The binder covers a largely helical surface of an actinomycete sigma factor, where aromatic and aliphatic side chains lie beside several arginines. Sigma factors direct bacterial RNA polymerase to promoters.

Target sequence: MADRAIFQDFVVARSDRLLRFAYLLTHDWATAEDLLQESLAKAWFAWPGIDEPEAYVRRVLITTYTGVPVANSENPTDIALNCGY

Starting antibody Fv: VH: DVQLQESGPSLVKPSQTLSLTCSVTGDSIEYSTWSWIRKFPGNRLEYMGFVIYEGNTGYNPSLKSRISITRDTSKNQYYLDLNSVTTEDTATYYCANDEDYYWGQGTLVTVSA VL: DIVLTQSPATLSVTPGNSVSLSCRASQSVSSHLHWYQQKSHESPRLLIKYATTRESGIPSRFSGSGSGTDFTLSINSVETEDFGMYFCQQGYNLPYTFGGGTKLEIK

In silico complex, binder last:
Amino acid sequence: MADRAIFQDFVVARSDRLLRFAYLLTHDWATAEDLLQESLAKAWFAWPGIDEPEAYVRRVLITTYTGVPVANSENPTDIALNCGY
Amino acid sequence: DVQLQESGPSLVKPSQTLSLTCSVTGDSIEYSTWSWIRKFPGNRLEYMGFVIYEGNTGYNPSLKSRISITRDTSKNQYYLDLNSVTTEDTATYYCANDEDYYWGQGTLVTVSA
Amino acid sequence: DIVLTQSPATLSVTPGNSVSLSCRASQSVSSHLHWYQQKSHESPRLLIKYATTRESGIPSRFSGSGSGTDFTLSINSVETEDFGMYFCQQGYNLPYTFGGGTKLEIK
């Protein structure tokens, strides 16, 4: 109960900035929302061992994005370049 | 308090590379979103691009392959390189944090022969 | 690119009166519209983020409204320190873009 409340407070406080961060990777708001949701779920399951939740979630956003764009995009090279759109 | 400070040359010749440094104090640059923005004569602002965690970047298509943004977390600095400049690149250049909306004080770079 | 059109280009006002500054987007930016003030020889100062959220330390006479394509910055009872340039910025689609600005000046 206390662990869930602490995690929920983190999510509420950070969700807008983390979603915008996910958008910078995905260039699509719907994909960014899905990516963030998946990354927060991973953080929830790992929560007892997380010292820096914001750093952890951002790392998970990037590593999950690498897999997600390969599954949902046309070219893995485009993902690695982080180019303009 | 977080502070951003731009540094670099104030005069660059056409065809050269414009290189600027943003020094950040009061926070680590490792996890946030760090950008470069320029203001042309006549008050037009242009978002140039950003760098985020692990050096991932995104650039304004108007700058195409001329722009590179990099970072060095051990120095808590990030950098702008703009290649093949012309007089139309004369502007005040700002570094900024996109998540908390901090701006540096800006540095005027003039491109002239 | 999303074009932000600010109007009017110049707004003259007597201190104590209220004003509204307009920013219109060429396509929806949802609520990802931010307002900045910039005085001569200064960096832009964030006033309002996400259309309606006033930044910490900004006087309550500043407020924002709108969503989608039409946005308004309101200044209730303008004070002499409020004169300067005002820019809107969209943070919805990369590349992020800025409006051309509204100059607020004394009448």
């Amino acid at each position: 109960m206390a662990d869930r409340a602490i995690f929920q407070d983190f999510v509420v406080a950070r969700s807008d900035r983390l979603l915008r961060f996910a958008y910078l990777l995905t260039h699509d708001w719907a994909t960014a929302e899905d990516l963030l949701q998946e990354s927060l779920a991973k953080a929830w399951f790992a929560w007892p061992g997380i010292d820096e939740p914001e750093a952890y979630v951002r790392r998970v956003l990037i590593t999950t994005y690498t897999g997600v764009p390969v599954a949902n995009s046309e070219n893995p090279t485009d993902i690695a370049l982080n180019c303009g759109y | 308090d977080v502070q951003l400070q731009e540094s670099g040359p104030s005069l660059v010749k056409p065809s050269q590379t414009l290189s600027l440094t943003c020094s950040v104090t009061g926070d680590s640059i490792e996890y946030s979103t760090w950008s470069w923005i320029r203001k042309f004569p006549g008050n037009r602002l242009e978002y140039m691009g950003f760098v985020i965690y692990e050096g991932n970047t995104g650039y304004n298509p108007s700058l195409k392959s001329r722009i590179s943004i990099t970072r060095d977390t051990s120095k808590n600095q990030y950098y702008l390189d703009l290649n093949s400049v012309t007089t139309e690149d004369t502007a005040t250049y700002y570094c900024a944090n996109d998540e908390d909306y901090y701006w540096g004080q800006g540095t005027l770079v003039t491109v002239s022969a | 690119d999303i074009v932000l059109t600010q109007s009017p280009a110049t707004l003259s006002v007597t201190p104590g009166n209220s004003v509204s500054l307009s920013c219109r987007a060429s396509q929806s930016v949802s609520s990802h519209l931010h307002w900045y003030q910039q005085k001569s020889h200064e960096s832009p100062r964030l006033l309002i983020k996400y259309a309606t959220t006033r930044e910490s330390g900004i006087p309550s006479r500043f407020s924002g409204s709108g969503s989608g394509t039409d946005f308004t910055l309101s200044i209730n009872s303008v004070e002499t320190e409020d004169f300067g340039m005002y820019f809107c910025q969209q943070g919805y689609n990369l590349p992020y873009t800025f409006g051309g600005g509204t100059k607020l000046e004394i009448k």

Heavy- and light-chain residues carry the prefixes H: and L: and are numbered sequentially along each chain; target residues have no prefix. All structures and outcomes here are computed, and none is measured.

At the start, CDR-H2 lies against F21, L24, L25 and I62, the acidic CDR-H3 pairs with R17 and R58, and CDR-L3 meets Y23 and W29.

The first variant is H:Y59I + H:Y101S + L:Y92Q. The heavy-chain tyrosines graze N82 and G84, and R20, respectively, while L:Y92 rests on W29 and hydrogen-bonds through its backbone to Y23 and W29. Predicted affinity decreases sharply. No reliable complex emerges, so the cost of each lost ring is unknown.

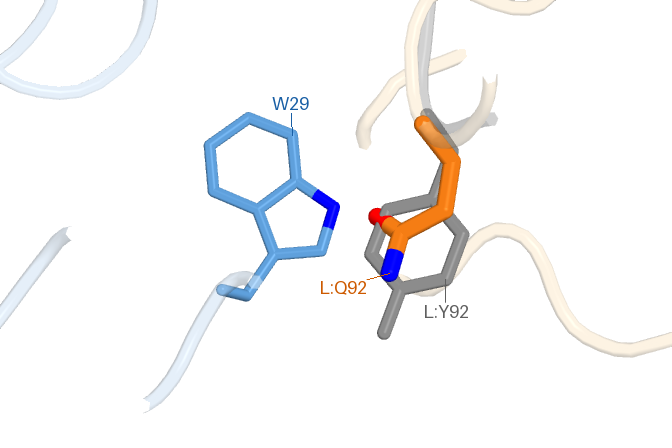
L:Y92Q beside W29 on the earlier pose, with the old side chain gray, the new one orange and target residues blue. In every panel, a dashed line is a polar contact in that particular model; the text goes by what most predictions agree on, which may be fewer bonds.

H:N56Y + L:Y92R + L:Y96F changes that W29 contact along with residues that only brush I62 (H:N56) or Y23 and L24 (L:Y96). It is predicted to boost binding and becomes the best design so far. In a shifted pose, H:Y56 lies against L25, Y65 and T66, L:F96 meets R20, Y23 and L24, and L:R92 still rests on W29. Fuller coverage of nonpolar surface probably helps, though the mutations share the credit.

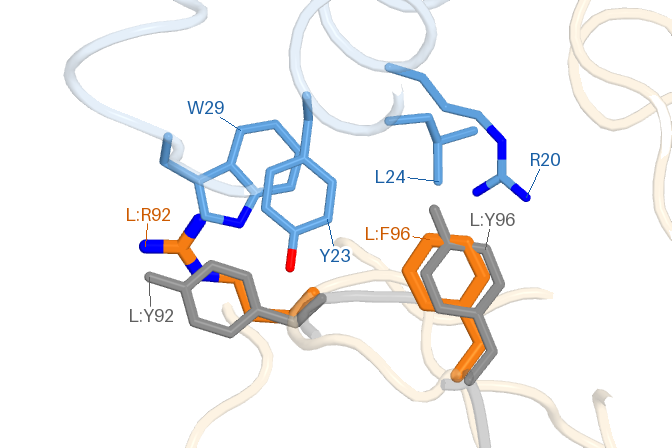
L:Y92R and L:Y96F with R20, Y23, L24 and W29.

H:E30D + H:Y101E + L:Y50R + L:F96S alters light contacts with I62 and R20, the packing of L:Y50 on D16, and the new phenylalanine. The variant is predicted to bind far worse, with no dependable pose. Serine may leave Y23 and L24 poorly covered.

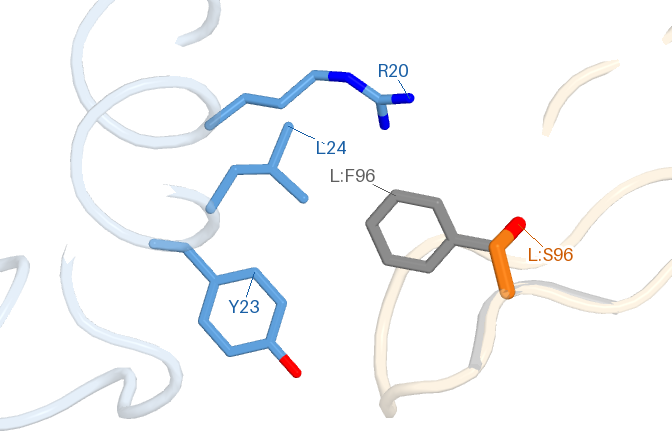
L:F96S near R20, Y23 and L24, overlaid on the earlier pose.

In H:I52L + L:R92K + L:L94R, the isoleucine touches F21, L24, L25 and I62, the arginine W29, and the leucine Y23, L24 and H27. Predicted affinity drops steeply, and the placement is uncertain. The first two mutations are conservative, so suspicion falls on the charge brought to a mostly nonpolar patch at L:94.

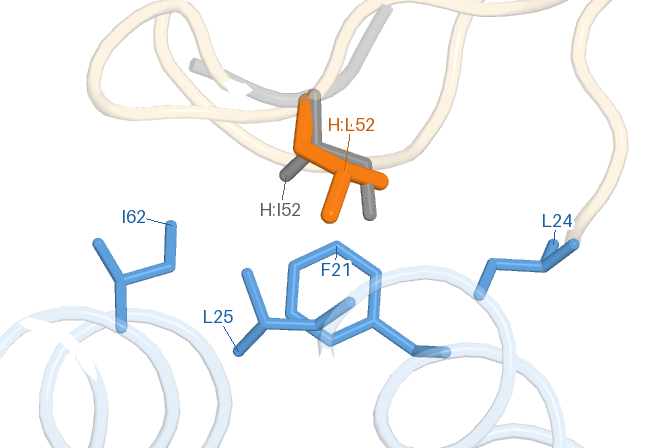
H:I52L among F21, L24, L25 and I62, overlaid on the earlier pose.

H:Y53W + L:H32L + L:F96W replaces rings that lie on I62, on W29, and on R20, Y23 and L24, respectively. This is predicted to diminish binding. The pose moves, L:W96 misses R20, H:I52 leaves L24, and H:S32 loses its hydrogen bond to R58. The bulkier tryptophans may unseat their neighbors.

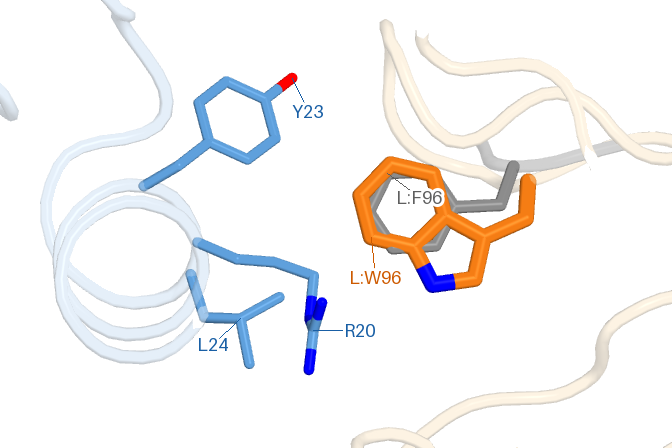
L:F96W with R20, Y23 and L24.

H:Y56N + H:T57S + H:D100G + L:R92Y restores the starting residues at H:56 and L:92, which face the L25 patch and W29. It also changes H:T57, backbone-bonded to H27, and H:D100, salt-bridged to R17. Predicted affinity decreases greatly, and no convincing pose remains. Giving up both an aromatic contact and an ion pair is a plausible cause.

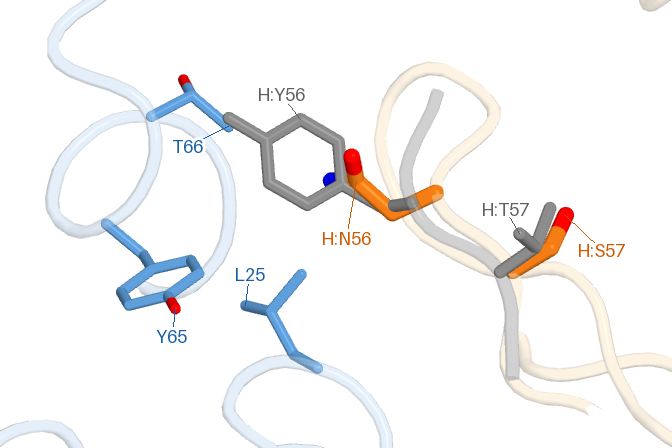
H:Y56N and H:T57S near L25, Y65 and T66, overlaid on the earlier pose.

H:S32Y + H:Y53Q + H:D100E + L:Y50F acts on residues contacting R58, I62, R17 and D16, in that order. The variant is predicted to bind worse. H:Y32 reaches E54 and R58, H:Q53 touches F21 and I62, and H:E100 keeps the salt bridge, but L:F50 has no steady partner. The pose shifts and H:Y31 loses its backbone bond to R58, perhaps because of the larger residue next door.

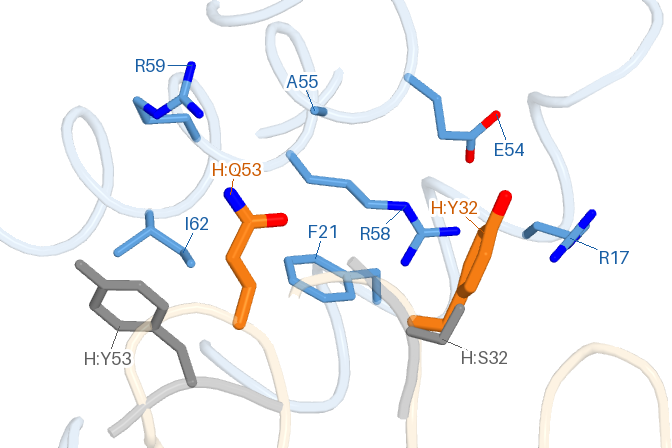
H:Y53Q and H:S32Y near F21, R58 and I62, with the old binder overlaid on the new pose.

With H:Y31K + H:I52W + H:Y53F + H:E99M, the mutations fall on the tyrosine lining R58, R59 and I62, the CDR-H2 contacts around F21 and I62, and the glutamate paired with R58. The combination is predicted to diminish binding severely and yields no trustworthy complex. Adding a lysine and removing an acid beside arginines is probably unfavorable, and tryptophan may crowd H:52.

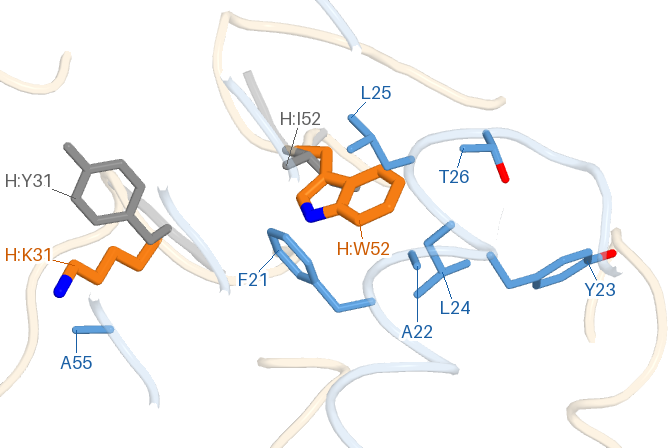
H:I52W and H:Y31K near F21, L24, L25 and A55, overlaid on the earlier pose.

H:Y31L + H:D98P + H:Y101I changes the same tyrosine, an aspartate holding R20 by both salt bridge and backbone hydrogen bond, and a ring that skims R20. Predicted affinity falls markedly. H:L31 keeps the bond to R58, but H:P98 touches only L24 and H:I101 makes no lasting contact. Proline has neither a charge nor a backbone NH, so releasing R20 is a likely cost.

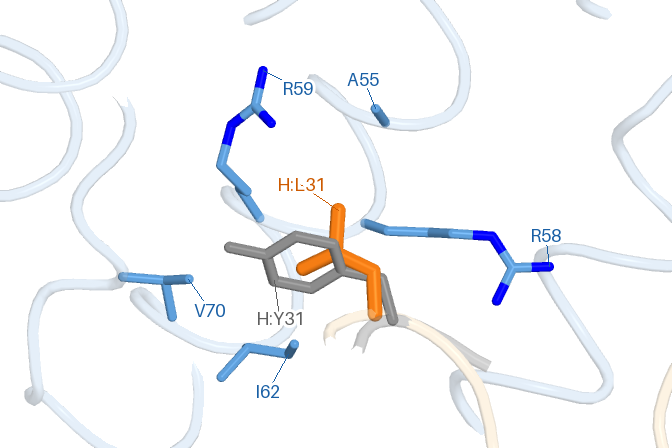
H:Y31L with A55, R58, R59 and I62.

H:I52L + H:Y53L + H:E99D revisits the isoleucine amid F21, L24, L25 and I62, the tyrosine on I62, and the partner of R58. Predicted affinity increases, making this the best design so far. H:L52 covers just F21 and L24, but H:L53 reaches F21, R58, R59 and I62. H:D99 keeps the bridge to R58, while H:E30 and H:E54 now pair with R59. A compact side chain at H:53 may let these acids approach.

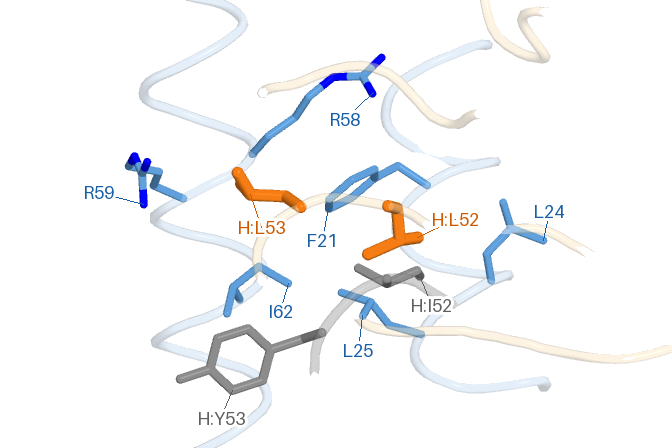
H:I52L and H:Y53L with F21, L24, L25, R58, R59 and I62.

H:L53Y + L:L94P + L:F96Y exchanges that new leucine and the light-chain residues covering Y23 and L24. The variant is predicted to bind much worse and finds no reliable pose. Both tyrosines were present in the starting complex, which points tentatively to proline distorting CDR-L3, where L:L94 forms a backbone bond to Y23.

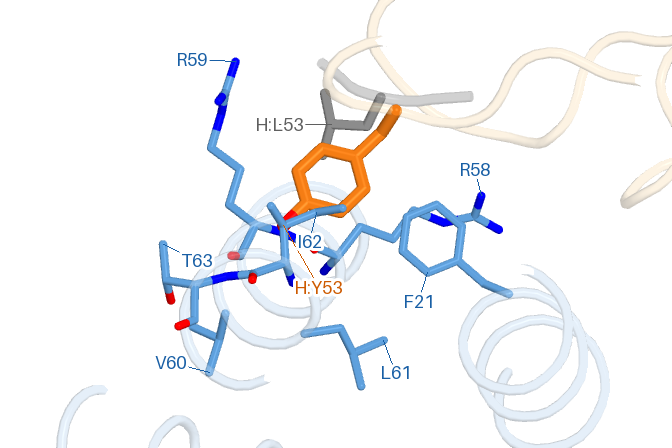
H:L53Y near F21, R58, R59 and I62, overlaid on the earlier pose.

In H:L52Y + H:Y56Q + L:R92L, the outgoing residues touch F21 and L24, L25 and I62, and Y23 and W29, respectively. Predicted affinity decreases substantially, leaving the geometry unresolved. A ring may be too large at H:52, and glutamine may be a poor substitute for one at H:56.

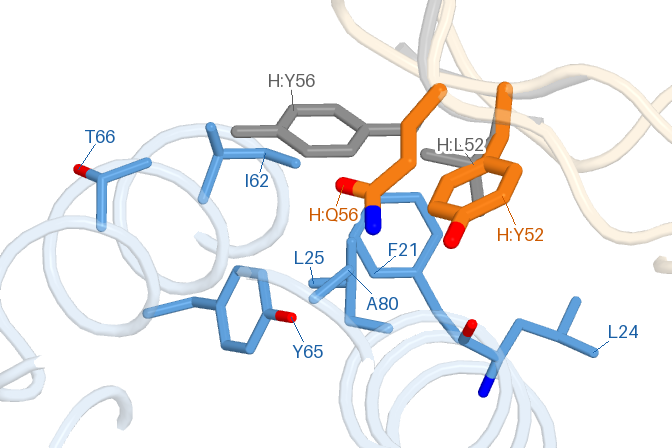
H:L52Y and H:Y56Q near F21, L24, L25 and I62, overlaid on the earlier pose.

H:D100N + L:H32D + L:Y50L + L:L94Y alters the bridge to R17 and the packing on W29, on D16, and on Y23, L24 and H27. It is predicted to diminish binding strongly. H:N100 retains only a hydrogen bond, L:D32 trades W29 for a salt bridge to R20, L:L50 grazes D16 and R20, and L:Y94 loses packing on Y23 and L24. The new ion pair apparently cannot repay these losses.

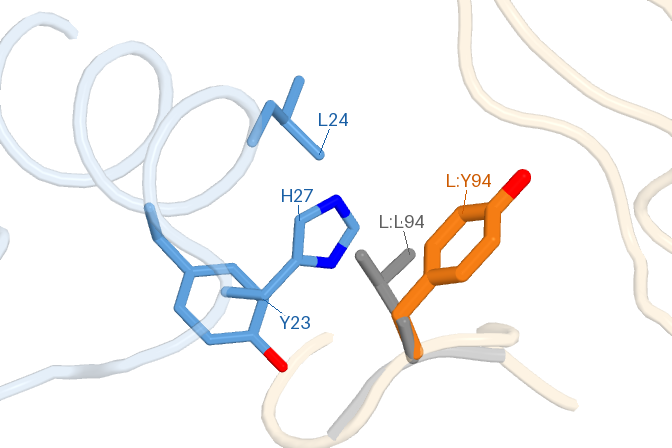
L:L94Y with Y23, L24 and H27.

H:S32K + H:F50Q + H:L52I + H:G55P involves a serine brushing R58, a phenylalanine on L24, the leucine on F21 and L24, and a glycine without a steady partner. This variant is predicted to bind better and becomes the best design so far. H:I52 regains L25, H:Y56 returns to Y65 and T66, and H:Q50 still touches L24. H:K32 and H:P55 contribute little direct contact. Proline may steady the loop, but the contacts do not single out a cause.

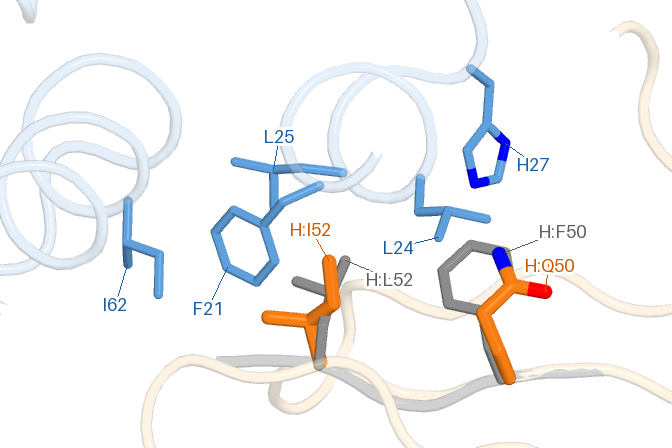
H:L52I and H:F50Q near F21, L24 and L25, with the old binder overlaid on the new pose.

H:Y56N + H:Y101F + L:R92K changes the ring on L25, Y65 and T66, the ring now resting on R20, and the arginine on W29. Predicted affinity decreases by a wide margin. H:F101 and L:K92 preserve their predecessors' contacts, whereas H:N56 loses hold and H:T57 no longer bonds to H27. Removing the tyrosine at H:56 is the likeliest explanation.

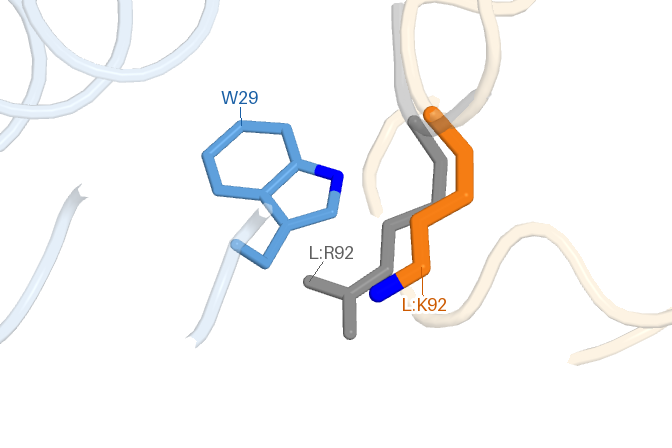
L:R92K beside W29.

The best design overall carries H:S32K + H:F50Q + H:Y53L + H:G55P + H:N56Y + H:E99D + L:Y92R + L:Y96F. It is predicted to bind far better than the starting antibody, with a confidently modelled interface.

Final sequence: VH: DVQLQESGPSLVKPSQTLSLTCSVTGDSIEYKTWSWIRKFPGNRLEYMGQVILEPYTGYNPSLKSRISITRDTSKNQYYLDLNSVTTEDTATYYCANDDDYYWGQGTLVTVSA VL: DIVLTQSPATLSVTPGNSVSLSCRASQSVSSHLHWYQQKSHESPRLLIKYATTRESGIPSRFSGSGSGTDFTLSINSVETEDFGMYFCQQGRNLPFTFGGGTKLEIK

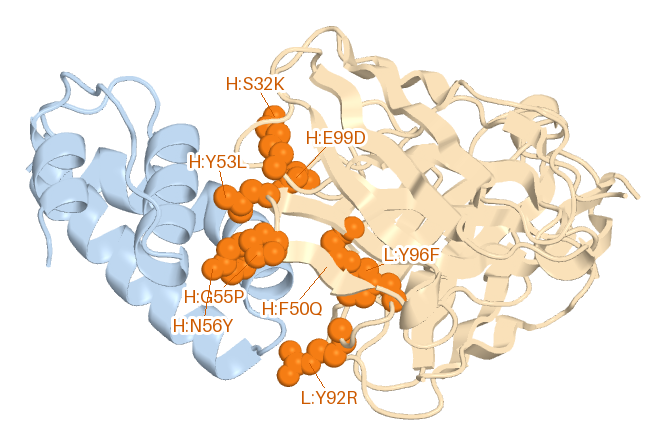
The final complex, with the target pale blue, the binder pale orange and side chains that differ from the start as orange spheres.

The predictions favor close nonpolar packing flanked by acids, although every variant combines mutations and no single preference is isolated. Around F21, L24, L25 and I62, they favor branched aliphatic residues at H:52 and H:53, with a tyrosine at H:56 extending to Y65 and T66. Y23 and L24 suit leucine at L:94 and phenylalanine at L:96, while L:H32 and L:R92 cover W29. Aspartates at H:98, H:99 and H:100 meet R20, R58 and R17, respectively, and H:Y31 bonds to R58 through its backbone. The predictions argue against large rings at H:52, polar amides at H:56, charge or proline at L:94, and neutralizing the acids of CDR-H3.